The binder covers a largely hydrophobic surface on the cell division protein ZapA from Monoglobus, formed by two helices and the strands beside them. It is a three-helix minibinder of 75 residues. Every structure and outcome here is computed by a prediction model, so effects on binding are plausible estimates rather than measurements.

Target: MENTKMEVKINNMEYTIVSNEPEEYVQRVALLVNKKISEVKEVSSNLSTAMLAVMAAMNLADDLLKTEAAANNMRNEISVYTDEIQGARSELENKKLEVENLREEMHKLEIELAKRDTELENLRAARAQVRQNAAASRAAVESRAKGTPVRYSGNAAGSGTKDGTLK

Starting binder: GSMSAKEMSEWLRRRQASLSDDDLSGEEVVEEVREQLSAFLSFLSESDDDDEDVDEAAMLFVFAIALAVMKFQRS

A model of the two together, with the target as the first chain:
């Protein structure tokens, strides 16, 4: 940034200012200075030029310090809200991961349960077939001893229901 | 040590050029204000109020403070 010499009018006198700001901005600063000097003149009389400048500068510094205090309060408040938001987002993210892990575990358990149910159905069907075979053998032996033929064919257990025939 | 009114004016012009730097934080602006206020009040306590060069330094001082205020409001 290059600095240039500019002239401003303060308290009806011209002064040379060195700044890299646009002349429009520099003239706005001069307007603020003249406003503050006028405010000092409204409440005080017979002040030297140097004392007018000091009083105006002190009013400006006071405004700055009040503005800084307000900005610091806002920054502190924003920091508290930001920390609260970050904490809430982290907790939400952790809960999302926990839900996904539990869903994966539930899926694995559902597969295992289905596998065990199939195994139980197969064992129940095998047990029912053994019981039917034993009953058919007992009936065949009893019919042969009495001279009557076997009533059951070997098909009664194989007629298409494996799970529902177990007891 | 003591500083002449012309030396104070030149010092203030250099500080005004430094304040035009857009990289200053709000805290740095406030510290610059404190530094300039302390320096100028010390200078003024050793100076003659009827000196035209003192009047120039005083007006450069209030302008530098006003520049700092407006810079702070932009940041």

Each step mutates the reference, meaning the best binder so far, and is compared with it. Mutations are always in the binder, and ZapA residues are marked as the target's.

Problem: D49 grazes target S48, while on the third helix F63 packs against target V8, I10, I17, V26, V29 and A30, and L67 against target Y25 and V29. What do D49→N, F63→L and L67→V do?

Solution: Predicted affinity is far lower. N49 has no steady contact, L63 keeps only target V8 and I10, and V67 only target V29. The smaller side chains probably underfill this hydrophobic patch.

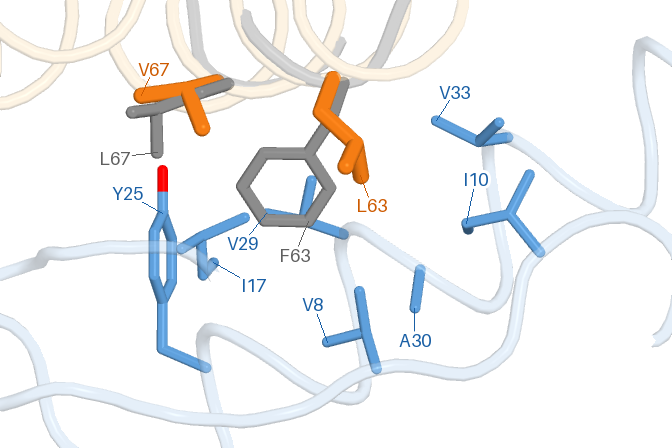
F63→L and L67→V near target V8, I10, Y25 and V29, with old side chains gray, new ones orange and target residues blue. Here and below, any dashes link polar atoms that lie close in one sampled model; the text counts only contacts that most of the models share.

Problem: F40, in the second helix, rests on target V54. What follows from F40→P?

Solution: Predicted affinity falls sharply. P40 makes no lasting contact, and proline, lacking a backbone NH, may also disrupt the helix.

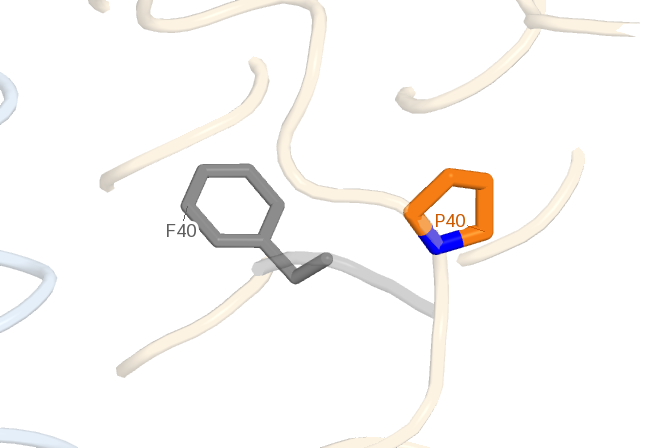
F40→P, with the old binder overlaid on the new pose and no target residue close enough to draw.

Problem: Loop residue D22 lies near the like-charged target E21, and F61 packs against target A57. How do D22→A and F61→Y fare?

Solution: The pair gives much lower predicted affinity. A22 loses touch with the target, Y61 stays on target A57, and binder R13 loses its hydrogen bond to the backbone of target T16. The tyrosine hydroxyl may suit this nonpolar spot poorly, but neither mutation is isolated.

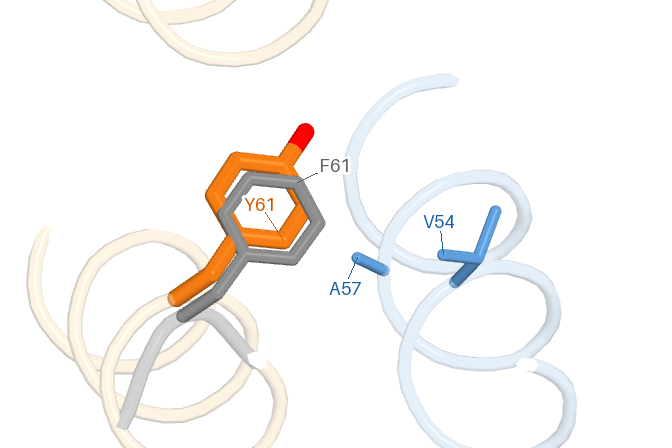
F61→Y beside target V54 and A57.

Problem: R13 bonds to target T16 and touches target V18, while A58 and F61 meet target A50 and A57, respectively. What about R13→M, A58→R and F61→W?

Solution: Predicted affinity is far lower. M13 has no steady partner. R58 adds target A53 and W61 adds target V54, but binder L37 and F40 lose their packing, perhaps crowded out by the bulkier newcomers.

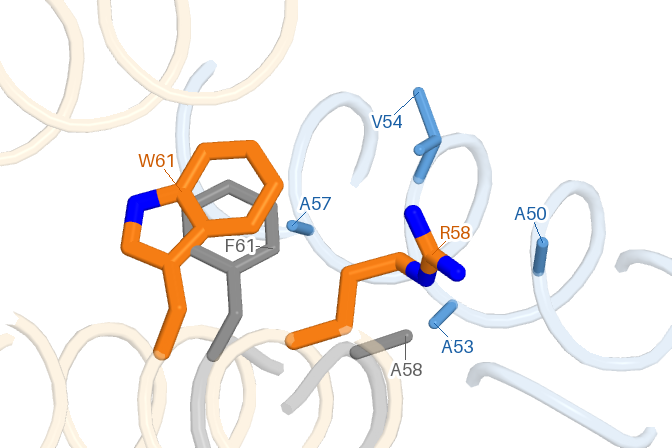
A58→R and F61→W against target A50, A53, V54 and A57.

Problem: With F61 on target A57 and L67 on target Y25 and V29, what comes of F61→L and L67→F?

Solution: Predicted affinity is higher, and this becomes the reference. L61 keeps target A57, while F67 holds both earlier partners and reaches target E21. The ring plausibly covers this patch better, though either mutation could be responsible.

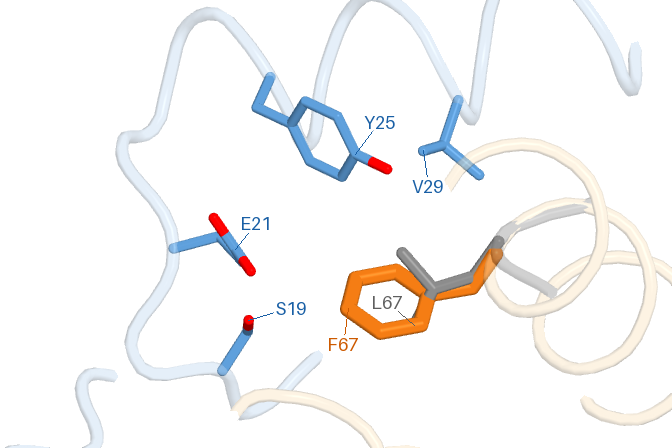
L67→F beside target E21, Y25 and V29.

Problem: L37 packs against target M58, F67 against target E21, Y25 and V29, and F72 against target L64, T67 and E68. How do L37→V, F67→L and F72→D perform?

Solution: Predicted affinity drops steeply. V37 only brushes target M58, and L67 loses target E21. D72 keeps target L64 but brings a negative charge near target E68, so repulsion probably compounds the thinner packing.

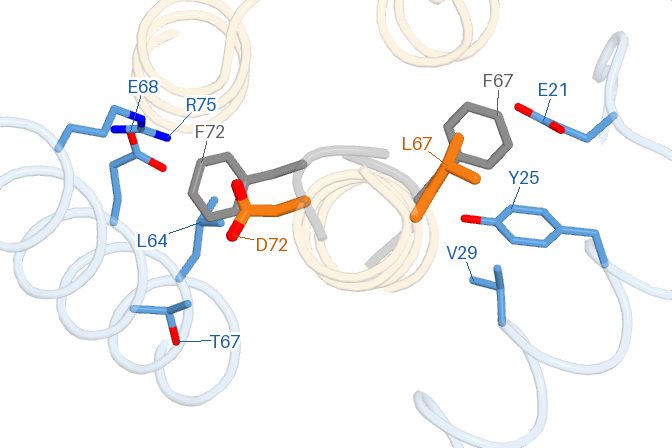
F72→D and F67→L with target Y25, V29, L64 and E68.

Problem: D21 hydrogen-bonds to target N20, F40 rests on target V54, and L41 skims target V54 and M58. What happens with D21→Y, F40→A and L41→F?

Solution: Predicted affinity is lower. F41 packs against target V54 and M58, but Y21 and A40 make no steady contact. A ring at 41 apparently cannot offset those losses.

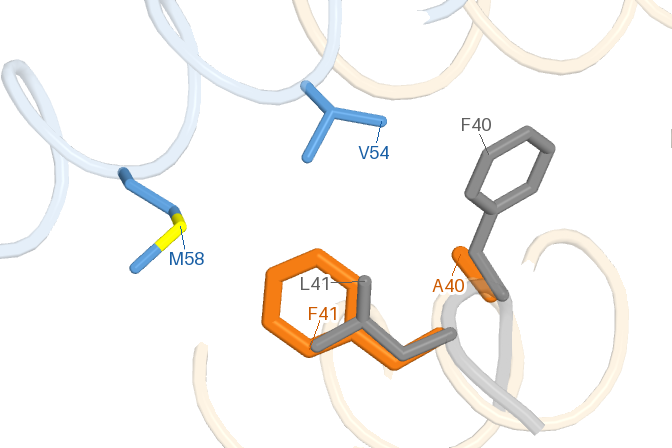
L41→F and F40→A near target V54 and M58.

Problem: D21 bonds to target N20, and E56 lies against target Y15. What is the effect of D21→M and E56→T?

Solution: Predicted affinity is about the same, so the reference stays. M21 grazes target N3 and N20, and T56 still meets target Y15. The lost hydrogen bond seems dispensable.

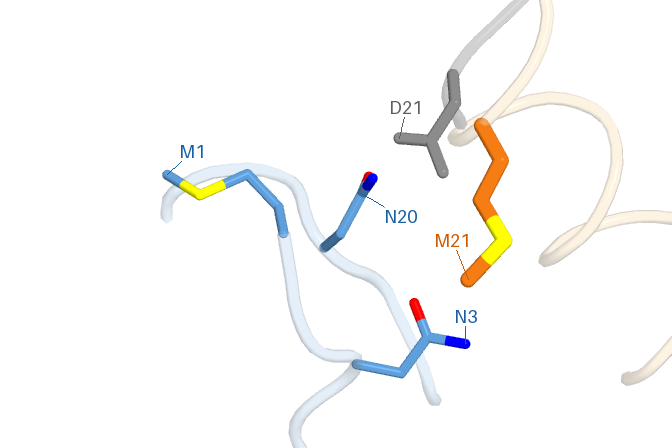
D21→M near target N3 and N20.

Problem: L41 makes only glancing contact with target V54 and M58. What does L41→W do?

Solution: Predicted affinity hardly moves, and leucine stays. W41 packs against target V54, but extra bulk here seems to add little.

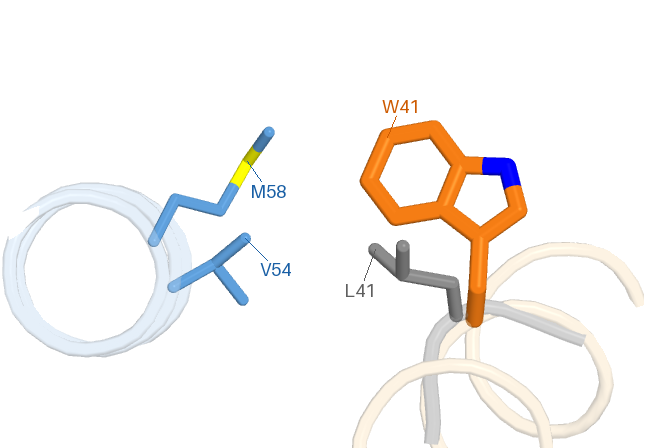
L41→W beside target V54 and M58.

Problem: A58 sits against target A50. How does A58→G fare?

Solution: The reference stands, with predicted affinity essentially unchanged. G58 just brushes target A53, suggesting that the alanine methyl contributes little.

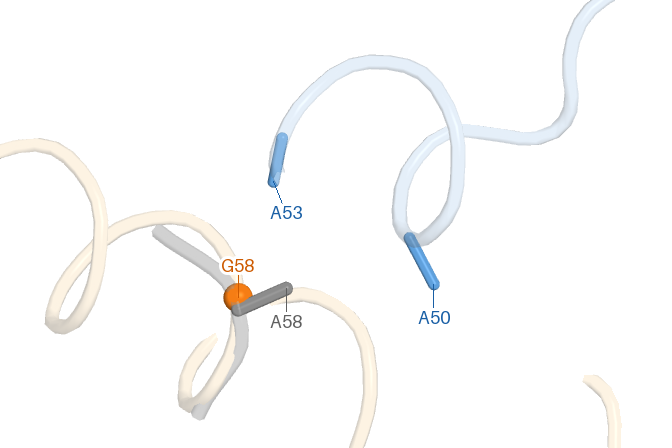
A58→G near target A50 and A53.

Problem: F72 lies across target L64, T67 and E68. What follows from F72→V?

Solution: Higher predicted affinity makes this the new reference. V72 keeps the same partners, and binder I65 now packs against target A57 and A61, while other contacts are lost. The smaller residue may let the helix settle differently, but the contacts offer no clear explanation.

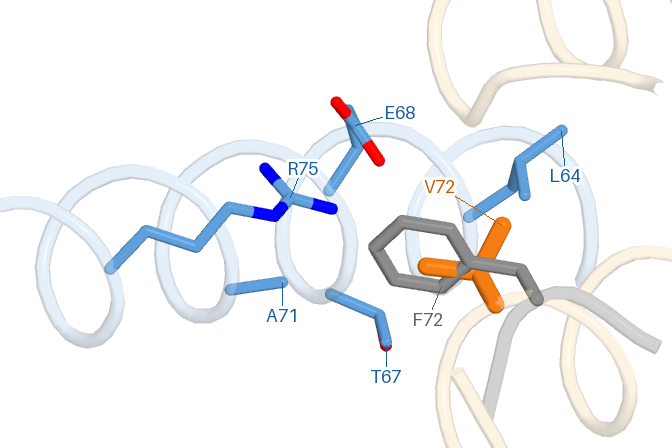
F72→V against target L64, T67 and E68.

Problem: I65 touches target A57, L60 and A61. What about I65→T?

Solution: Predicted affinity holds level, and isoleucine is retained. T65 keeps target L60 and A61, and binder L61 picks up target A57, possibly compensating.

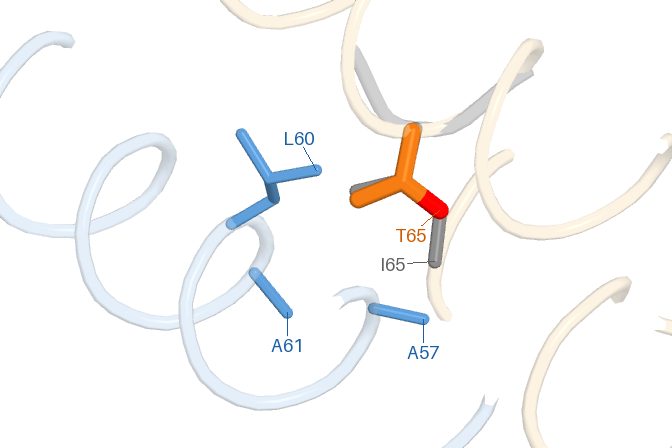
I65→T beside target A57, L60 and A61.

Problem: V62 packs against target V33, A53 and A57, and F63 against target I17, V26, V29 and V33. What do V62→L and F63→L bring?

Solution: Predicted affinity is lower. L62 adds target I37 and A56, but L63 reaches only target I10 and I17, and binder R13 loses its hydrogen bond. As in the first step, losing the ring at 63 is a likely cost, though crowding at 62 could contribute.

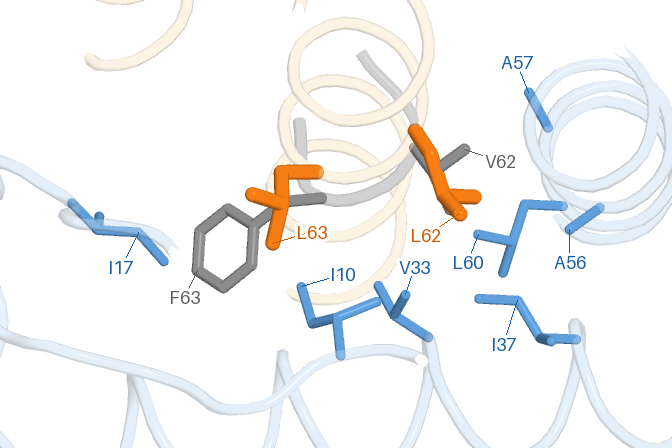
V62→L and F63→L among target I10, I17, V33 and I37.

Problem: The binder's V33 rests on target L64. How does V33→F perform?

Solution: Predicted affinity goes down. F33 meets target A57 and A61 instead, and binder A66 loses target L32 and L60. The ring may wedge the packed helices out of position.

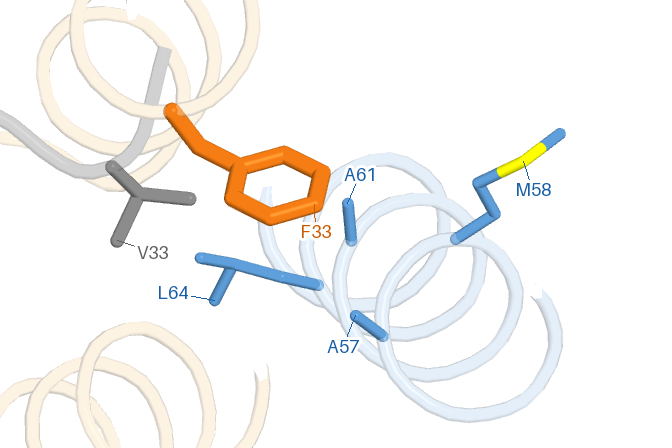
V33→F near target A57, A61 and L64.

Problem: A17 grazes target N3, D55 touches target T49 and bonds to the backbone of target A50, and V62 meets target V33, A53 and A57. What comes of A17→V, D55→I and V62→A?

Solution: Predicted affinity is higher, and all three enter the reference. V17 packs against target N3 and V18, I55 packs against target T49 and A50, and A62 makes only light contacts. Added nonpolar packing and a roomier fit at 62 may each help, but their shares cannot be separated.

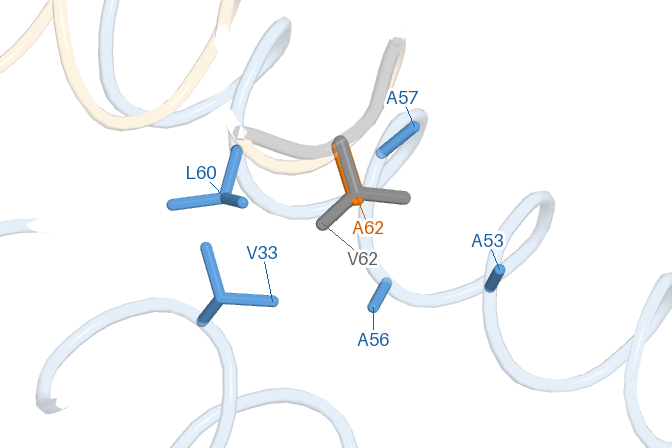
V62→A facing target V33, A53, A57 and L60.

Problem: V17 touches target N3 and V18, V30 touches target L64 and E68, and F67 covers target E21, Y25 and V29. What happens with V17→S, V30→M and F67→D?

Solution: The result is lower predicted affinity. S17 has no steady contact, M30 meets target L64 and L65, and D67 hydrogen-bonds to target Y25. Polar bonds probably fail to replace the lost hydrophobic cover.

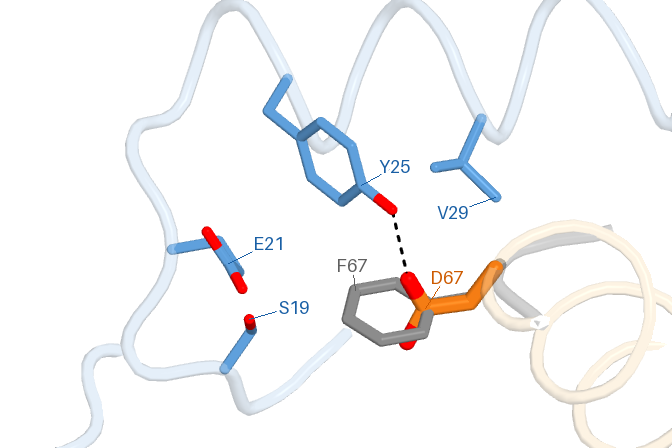
F67→D near target E21, Y25 and V29.

Problem: L37 now skims target A61, and D50 skims target S48. What do L37→F and D50→S do?

Solution: Predicted affinity is much the same, so neither is kept. F37 packs against target A57, M58 and A61, while S50 loses contact. Wider packing evidently need not bring a gain.

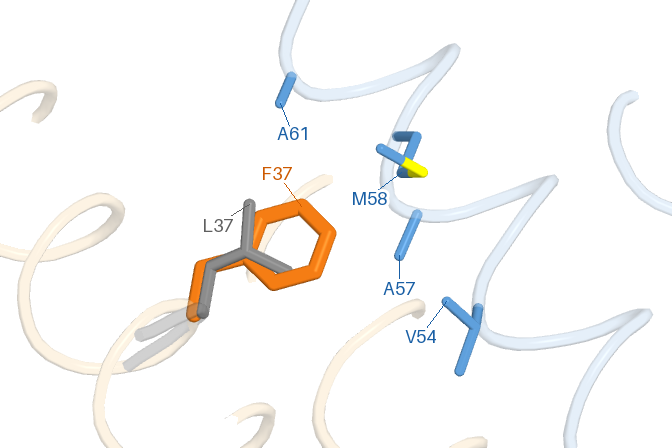
L37→F beside target A57, M58 and A61.

Problem: V30 lies against target L64 and E68. How does V30→H fare?

Solution: Predicted affinity shows no real change, and valine stays. H30 keeps target L64, which may be the contact that matters here.

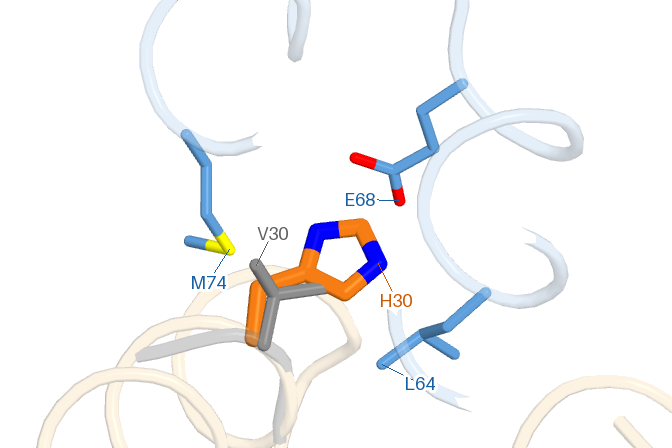
V30→H near target L64 and E68, with the old binder overlaid on the new pose.

The best design carries A17→V, D55→I, F61→L, V62→A, L67→F and F72→V. Its predicted affinity is far higher than the starting binder's, and its interface is modelled with confidence.

Final binder: GSMSAKEMSEWLRRRQVSLSDDDLSGEEVVEEVREQLSAFLSFLSESDDDDEDVIEAAMLLAFAIAFAVMKVQRS

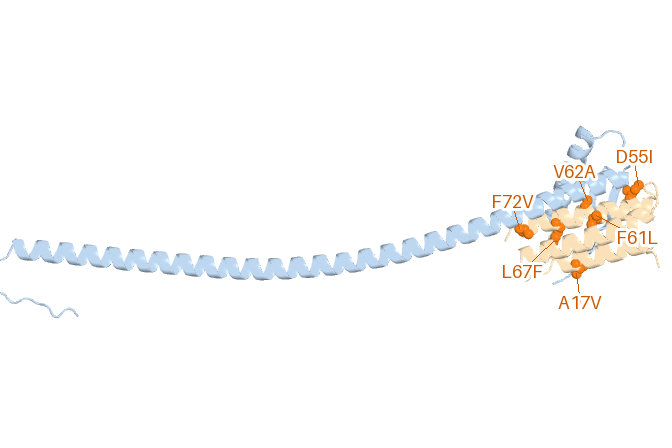
The final complex, with the target pale blue, the binder pale orange and the mutated side chains as orange spheres.

For this target, the predictions favor a hydrophobic third helix with carefully placed rings. Binder F63 spans target I10, I17, V26, V29 and A30, and F67 covers target Y25 and V29. Flanking them, M59 reaches target I10, Y15, I37 and A53, and M70 meets target Y25, R28, V29 and L32, though neither methionine was varied.

Along the target helix running from A50 to E68, the favored binder residues are aliphatic: I55, L61, a small A62 and V72. Elsewhere, binder F40 on target V54 and V17 on target V18 extend the packing. At the polar margin, binder R13 bonds to the backbone of target T16, and R74 pairs with target E21. Binder positions 30, 41 and 65 each tolerate the substitution tried there alone, as does glycine at 58.

The predictions argue against proline at 40 and a ring at 33. Less certainly, since these mutations came in groups, they also disfavor shrinking 63 or 67, tyrosine or tryptophan at 61, arginine at 58, and aspartate at 67 or 72, where the target's E21 and E68 lie close by.